# Changing an antibody Fv against glutaredoxin

The target is glutaredoxin from Alteromonadales: MDIMSEIEEHINNNAVIIFMKGTPEQPRCGFSATAVKALIACGETFSFIDILANPEIRAALPAYGDWPTFPQVWANGELIGGGDIVNELNQSGELKEIILEALKSAQIKNVLVDPAQIKQ

The starting Fv, with heavy (HC) and light (LC) chains each numbered sequentially: VH: DVQLVESGGGLVQPGGSRKLSCAASGFTFSNYGMHWVRQAPEKGLEWVAYIKHVLAKKYYADTVKGRFTISRDNPKNTLFLQMTSLRSEDTAMYYCARKERHRKYFIDILDVWGAGTTVTVSS VL: DIQLTQSPASLAVSLGQRVTISCRASESVGRYGRYYLQWYQQKPGQPPKLLIYAASNLESGVPARFSGSGSGTDFSLNIHPVEEDDIAMYFCQQHLKYPLTFGGGTKLEIK

The two are predicted to dock like this:
């Protein structure tokens, strides 16, 4: 499976997924820390991929998402933003609404996949 | 000098076929999703089809689904629209347009358009 | 599909007057803190040209006499003062969902 198809599977099989530098427990840059803290504050389930541990995804995701930087937060198969946009959405209360909508849509299509099984 | 140039239009009989081309220059064609948009004489704009730059995923308006095929040849910097089973309501100016993601607002726009090529479906 | 309804279909105004063109969407075009609503100008014999993106933001090189406003389902393009160069068709367009859809267009003429 090529890297673009692998990326698409991660995005389509996870209602909410963040591609970040580091992990939610140990973010490795300020923008990733800001984005993941916003997701945690929403109190709903999400998946993550540490792109520092996944160099092929790190190299390919910017082209896939048509967005040059990390983090990237994806919901219901759509890129919703990076650290700055996600923080703004959290402060307005819109982020939680987006996450809940994505989780509701996933009830029909997918079961959430354990992200810890991504190559480490 | 970003440029899109359509060709392949002309007169065709109902039920006929026609293949449009859009030659791209001045940018890295393979990095951009591409659209076809049409405009009937003295009418509004109608989106026809879209092809993504990755995985070559394709999307069609219901009015053309099953009859039109969008494709691209990245080494040749060319976008195509294969049209079959043409009807009089397909008569229009056909534009190709480049999708761009606006950096500030993270939204998609059609930032570059060609001058168009006319397809006329008439007996 | 998101339907966009423009009004009026056409209008003629004197130079220097204000024009307001309405675009109503059949459902909200807002998501992710943004409105996926653009305005295009099309002069005779030319392809469309982007004027306004994300409901209210001027594209580079567009004169300040153009402005956009609105939210949710109701949007407006304003032109003030109207100049002779503004004779054109104007279209709203949504890019929230496929199929992409355009309003029916508004023809602006000068008296």
């Amino acid at each position: 499976m090529d890297i673009m198809s692998e990326i698409e599977e991660h995005i389509n099989n996870n209602a909410v997924i963040i591609f970040m530098k580091g992990t939610p427990e140990q973010p490795r840059c300020g923008f990733s820390a800001t984005a993941v803290k916003a997701l945690i504050a929403c109190g709903e389930t999400f998946s993550f991929i540490d792109i520092l541990a996944n160099p092929e995804i790190r190299a390919a995701l910017p082209a896939y998402g048509d967005w040059p930087t990390f983090p990237q937060v994806w919901a219901n198969g759509e890129l919703i933003g990076g650290g700055d946009i996600v923080n703004e959405l959290n402060q307005s209360g819109e982020l939680k609404e987006i996450i809940l909508e994505a989780l509701k849509s996933a009830q029909i299509k997918n079961v959430l996949v354990d992200p810890a099984q991504i190559k480490q | 000098d970003v440029q899109l140039v359509e060709s392949g239009g002309g007169l065709v009989q109902p039920g006929g076929s026609r293949k449009l081309s859009c030659a791209a220059s001045g940018f890295t064609f393979s990095n951009y999703g591409m659209h076809w948009v049409r405009q009937a004489p003295e009418k509004g704009l109608e989106w026809v089809a879209y092809i993504k730059h990755v995985l070559a995923k394709k999307y069609y308006a219901d009015t053309v689904k099953g009859r039109f095929t969008i494709s691209r040849d990245n080494p040749k910097n060319t976008l195509f629209l294969q049209m079959t089973s043409l009807r009089s309501e397909d008569t229009a100016m056909y534009y190709c347009a480049r999708k761009e993601r606006h950096r500030k607002y993270f939204i998609d726009i059609l930032d570059v358009w060609g001058a168009g090529t006319t397809v006329t479906v008439s007996s | 599909d998101i339907q966009l309804t423009q009004s009026p279909a056409s209008l003629a105004v004197s130079l220097g007057q204000r024009v307001t063109i309405s675009c109503r969407a059949s459902e909200s075009v807002g998501r992710y803190g943004r409105y996926y609503l653009q305005w295009y100008q099309q002069k005779p014999g030319q392809p469309p040209k982007l004027l306004i993106y994300a409901a209210s933001n001027l594209e580079s090189g567009v004169p300040a006499r153009f402005s956009g406003s609105g939210s949710g389902t109701d949007f407006s393009l304003n032109i003030h003062p109207v100049e002779e160069d503004d004779i054109a068709m104007y279209f709203c367009q949504q890019h929230l969902k496929y199929p992409l859809t355009f309003g029916g267009g508004t023809k602006l003429e000068i008296k």

All structures and binding outcomes here are computed predictions, not experimental measurements.

Step 1. Predicted affinity after changing LC Gly33 to Asp turns out lower, so the starting design remains the parent. This CDR-L1 glycine only grazes target Leu89 and Glu94, and with Asp the model finds no reliable binding pose. A carboxylate may be repelled by Glu94, or the loop may need glycine's flexibility.

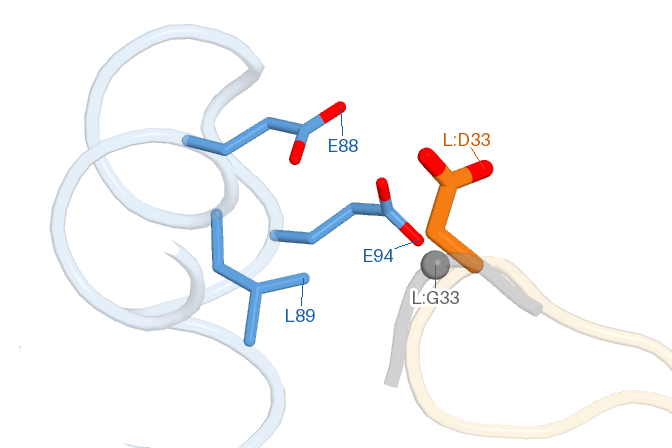
LC Gly33 to Asp, with the old residue in gray, the new one in orange, and target Glu88, Leu89 and Glu94 in blue. These views use one predicted model apiece and draw its polar contacts as dashes; the description keeps to bonds found in a majority of the models.

Step 2. By the model's reckoning, the LC Arg34 to Leu variant is a far weaker binder than the parent, and it is dropped. The CDR-L1 arginine hydrogen-bonds to the backbone of target Ile80, in a strand. The variant cannot be placed confidently, perhaps because leucine offers neither a side-chain hydrogen bond nor a positive charge to this acidic region.

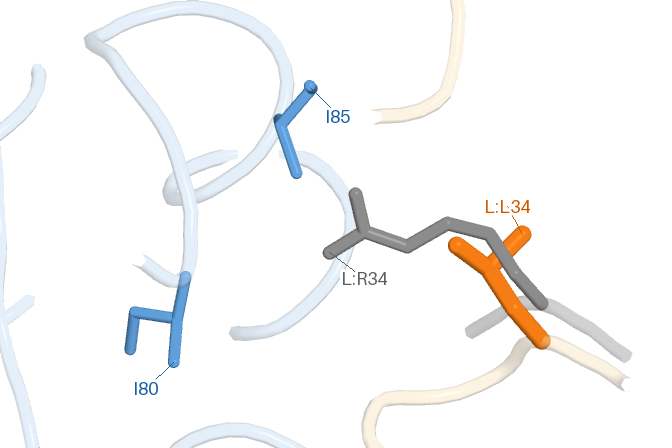
LC Arg34 to Leu, with target Ile80 and Ile85.

Step 3. With LC Gly30 changed to Arg, interaction with the target is predicted to be favored, and this variant becomes the parent. Glycine makes no lasting contact, whereas arginine reaches from CDR-L1 to form a salt bridge with Glu94 on a target helix. Elsewhere, LC Arg31 gains a salt bridge to target Glu78, and HC Phe106 gains packing against target Ile80. The added charge pairing probably helps anchor the loop.

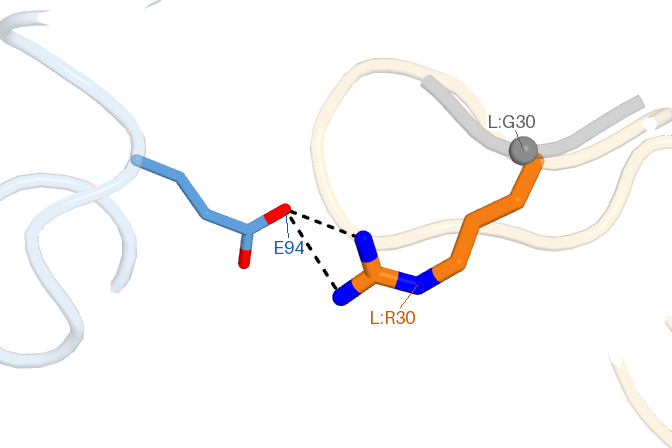
LC Gly30 to Arg, with target Glu94.

Step 4. If HC Phe106 to Asn is introduced in CDR-H3, the computed verdict is improvement, and the change is kept. Phenylalanine lies against target Trp67, Leu79, Ile80 and Ile85. Asparagine still packs against Trp67 and Leu79 and adds hydrogen bonds to the backbone of Leu79 and Ile80, suggesting that this strand has free backbone groups that an amide can satisfy. Meanwhile, HC Arg103 settles against target Pro68, and LC Arg34 trades its bond to target Ile80 for a salt bridge with Glu88.

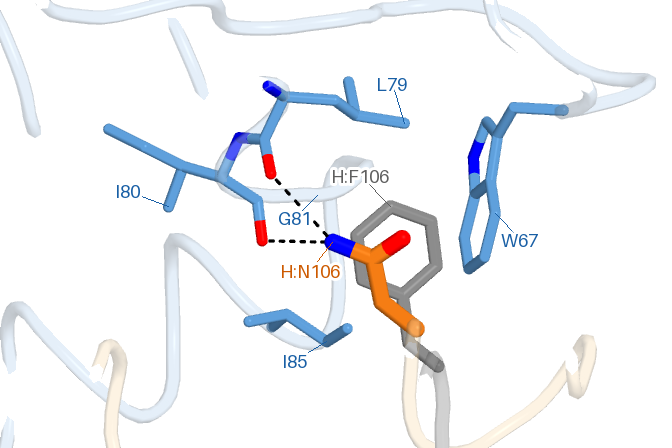
HC Phe106 to Asn, with target Trp67, Leu79, Ile80 and Ile85.

Step 5. Predicted affinity following HC Leu55 to Thr, HC Asn106 to Phe and LC Tyr32 to Ile turns out much lower, so the parent stays. In the parent, Leu55 of CDR-H2 rests on target Met4 and Glu8, Asn106 bonds to the target strand, and Tyr32 of CDR-L1 hydrogen-bonds to target Glu78 while packing against it, Ile80 and Ile98. The variant has no trustworthy pose, and the loss cannot be divided among the three changes.

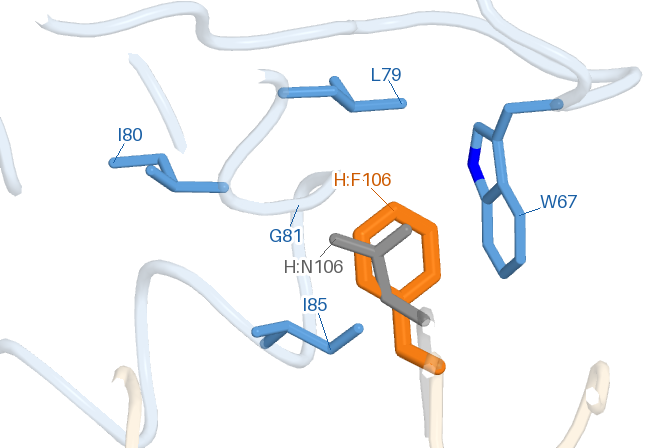
HC Asn106 to Phe, with target Trp67, Leu79, Ile80 and Ile85.

Step 6. The variant combining HC Lys57 to Arg, HC Asn106 to Phe and LC Tyr32 to Leu is modelled as a far weaker binder, and is discarded. In CDR-H2, arginine preserves lysine's salt bridge to target Glu8. HC Phe106 adds packing with target Ile85 but forfeits the backbone hydrogen bonds, while LC Leu32 keeps target Ile80 and Ile98 but loses Glu78. Reversing step 4 probably explains part of the drop, though the other changes may contribute.

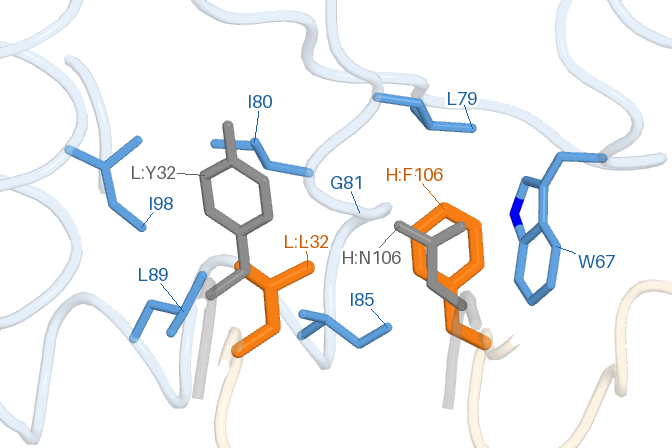
HC Asn106 to Phe and LC Tyr32 to Leu, with target Trp67, Leu79, Ile80, Ile85 and Ile98.

Step 7. Under LC Arg31 to Leu, interaction with the target is expected to be strongly disfavored, and the parent stands. This CDR-L1 arginine forms salt bridges with target Glu78 and Glu101, whereas leucine merely brushes Glu78. A hydrocarbon side chain seems a poor partner for these carboxylates.

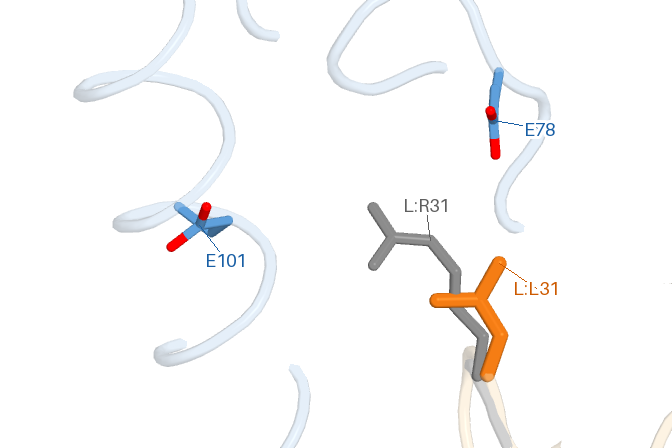
LC Arg31 to Leu, with target Glu78 and Glu101.

Step 8. If HC Asn106 to Tyr, LC Gly33 to Pro and LC Arg34 to Ser are introduced together, the predicted verdict is severe impairment, and none is kept. The changes remove the amide that bonds to the target strand, a flexible glycine, and the arginine that meets target Ile85 and Glu88. Any of these could matter, and no dependable pose emerges to distinguish them.

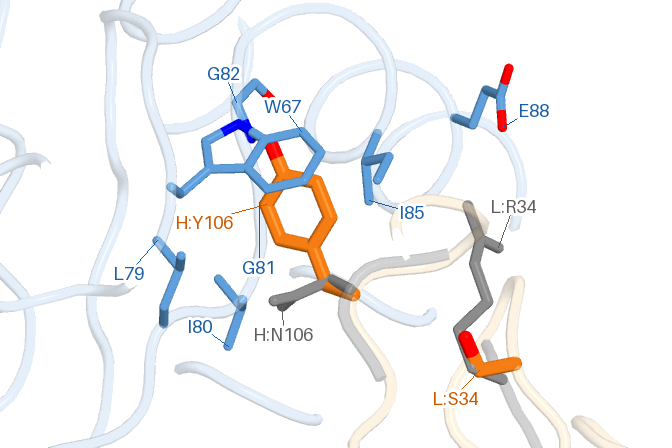
HC Asn106 to Tyr and LC Arg34 to Ser, with target Trp67, Leu79, Ile80, Ile85 and Glu88.

Step 9. Computed affinity following HC Tyr105 to Trp turns out lower, so tyrosine stays. This CDR-H3 residue only skims target Ile85, and tryptophan finds no stable contact, although HC His53 gains packing against target Asp66. The contacts do not explain the decline.

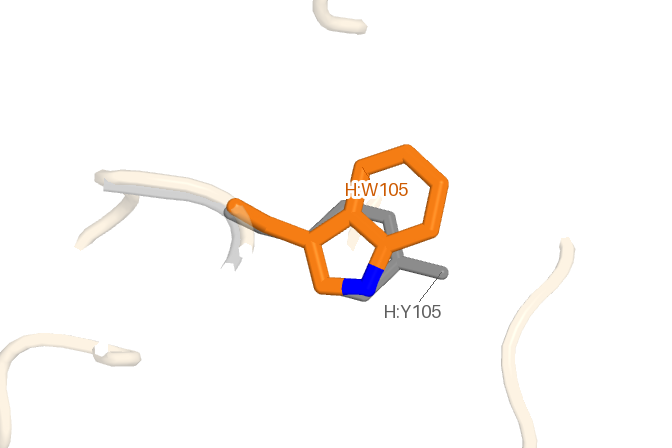
Close-up of HC Tyr105 to Trp.

Step 10. By the model's reckoning, HC Arg101 to Ile gives a much weaker binder than the parent, which is retained. The CDR-H3 arginine hydrogen-bonds to the backbone of target Gly65 and packs against Asp66, and isoleucine keeps only the packing. HC Asn106 also loses its bond to target Ile80, and LC Arg34 shifts from target Glu88 back to Ile80. A new hydrogen bond from HC His53 to target Asp66 apparently fails to offset this wider disturbance.

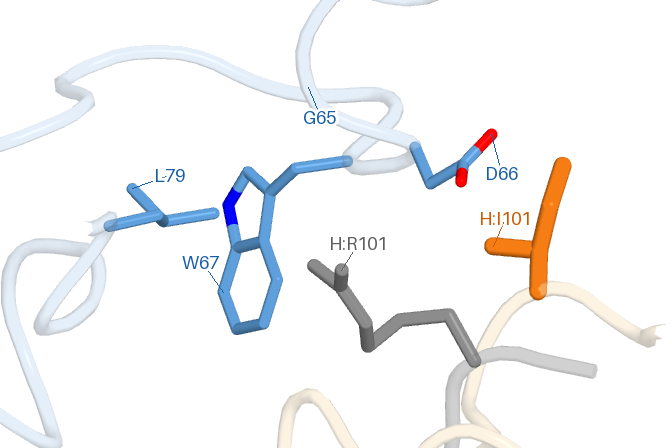
HC Arg101 to Ile, with target Gly65, Asp66, Trp67 and Leu79.

Step 11. With LC Arg31 changed to Pro, the modelled interaction is heavily disfavored, and the change is dropped. The salt bridges to target Glu78 and Glu101 vanish, as does the hydrogen bond from LC Tyr32 to Glu78. Proline may distort the loop, but the similar result with leucine points to lost charge as a shared cause.

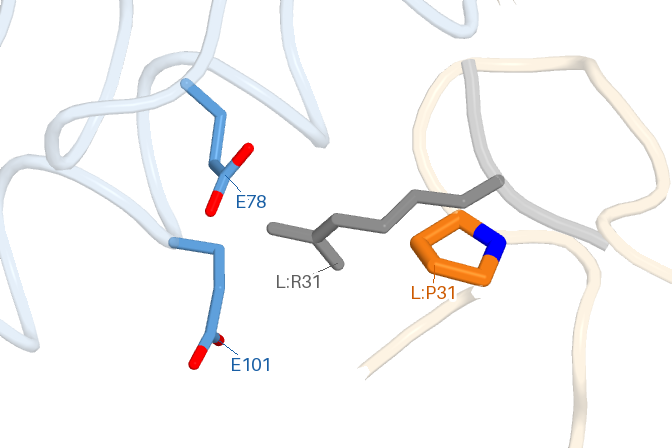
LC Arg31 to Pro, with target Glu78 and Glu101.

Step 12. If HC Lys57 to His, LC Arg31 to Lys and LC Tyr32 to Phe are introduced, the predicted verdict is improvement, and all three enter the parent. HC His57 replaces the salt bridge to target Glu8 with a hydrogen bond and packing, and nearby HC Leu55 picks up target Ser5. LC Lys31 keeps the bridge to target Glu78 but not Glu101. LC Phe32 gives up the hydrogen bond to Glu78 and extends its packing to target Leu79. Closer packing may outweigh the lost polar contacts, but no single change can be credited.

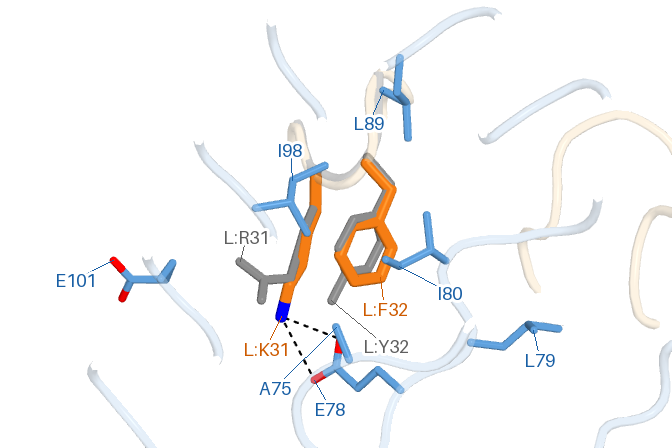
LC Tyr32 to Phe and LC Arg31 to Lys, with target Glu78, Leu79, Ile80, Ile98 and Glu101.

Step 13. Predicted affinity following LC Phe32 to Asn turns out lower, so phenylalanine remains. Its ring covers target Glu78, Leu79, Ile80 and Ile98, while asparagine reaches only the isoleucines. A small polar side chain probably suits this largely hydrophobic patch less well.

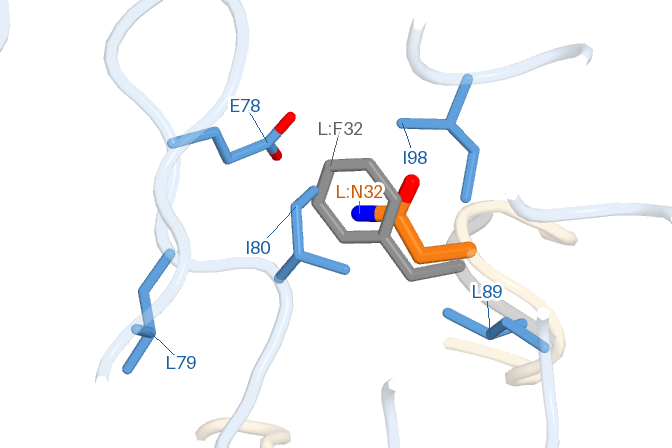
LC Phe32 to Asn, with target Glu78, Leu79, Ile80 and Ile98.

Step 14. The LC Arg30 to Ile variant is computed to be a weaker binder than the parent, and is set aside. Isoleucine makes no persistent contact in place of the salt bridge to target Glu94, and HC Leu55 loses target Ser5. This supports the idea that charge pairing underlies the gain in step 3.

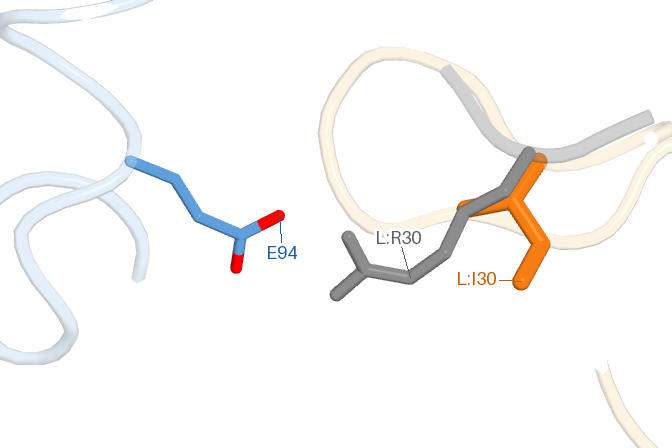
LC Arg30 to Ile, with target Glu94.

Step 15. Under HC Arg101 to Gly, interaction is predicted to be disfavored, and arginine stays. In this parent it bonds to the backbone of target Gly65 and lies against Asp66 and Trp67, whereas glycine hardly reaches Asp66. Both replacements tried here lose the backbone bond, a likely common cost.

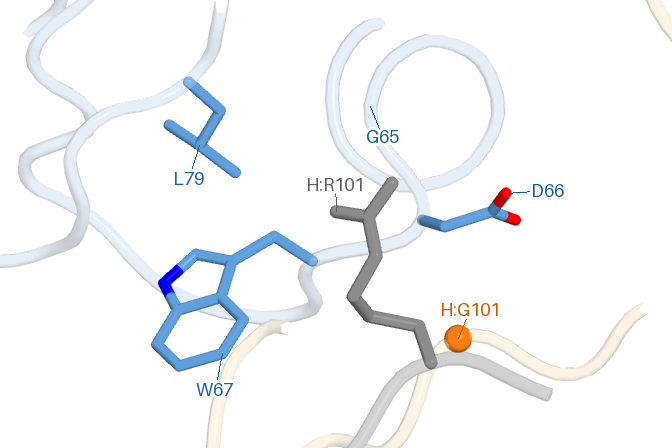
HC Arg101 to Gly, with target Gly65, Asp66, Trp67 and Leu79.

Step 16. If LC Arg30 to Thr is introduced, the computed verdict is major impairment, and the parent is kept. Short and uncharged, threonine loses the salt bridge to target Glu94 and forms nothing lasting instead, so polarity alone appears insufficient. The contacts do not show why it costs more than isoleucine.

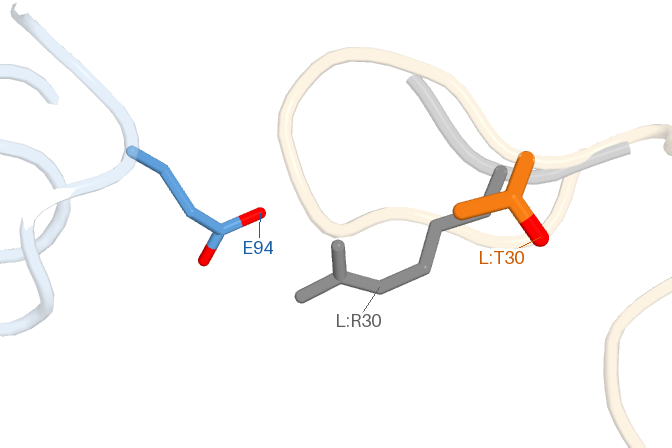
LC Arg30 to Thr, with target Glu94.

The best design is the one made in step 12, carrying HC Lys57 to His, HC Phe106 to Asn, LC Gly30 to Arg, LC Arg31 to Lys and LC Tyr32 to Phe. It is predicted to bind far better than the start, and its interface is modelled with confidence.

Its sequence is: VH: DVQLVESGGGLVQPGGSRKLSCAASGFTFSNYGMHWVRQAPEKGLEWVAYIKHVLAHKYYADTVKGRFTISRDNPKNTLFLQMTSLRSEDTAMYYCARKERHRKYNIDILDVWGAGTTVTVSS VL: DIQLTQSPASLAVSLGQRVTISCRASESVRKFGRYYLQWYQQKPGQPPKLLIYAASNLESGVPARFSGSGSGTDFSLNIHPVEEDDIAMYFCQQHLKYPLTFGGGTKLEIK

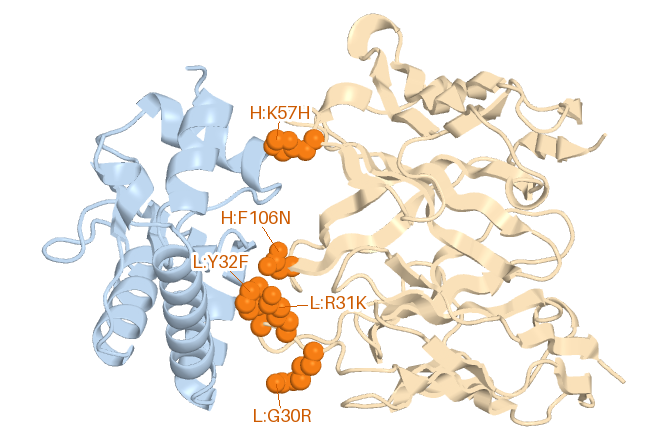
The final complex, with the target in pale blue, the binder in pale orange, and side chains that differ from the start as orange spheres.

Against this target, the predictions favor long, positively charged side chains in CDR-L1: Arg at LC 30 for target Glu94, Lys or Arg at LC 31 for Glu78, and Arg at LC 34 for Glu88. Between them, they favor an aromatic ring at LC 32 over target Ile80 and Ile98, and glycine at LC 33.

In CDR-H3, they favor side chains that hydrogen-bond to the target's backbone: HC Arg101 to Gly65, and HC Asn106 to Leu79 and Ile80. HC His57 serves at target Glu8, though it is tested only in combination. The modelled interface also rests on HC His53 bonding to the backbone of target Ala63, hydrophobic HC Val54 and Leu55 against target Met4, and HC Lys99 pairing with target Asp66, none of which is probed alone.

The predictions argue against removing the CDR-L1 positive charges or HC Arg101, placing an acid at LC 33 or a small polar residue at LC 32, and enlarging HC Tyr105 to Trp. They also argue against a ring at HC 106, where a small amide does better despite the hydrophobic side chains around it.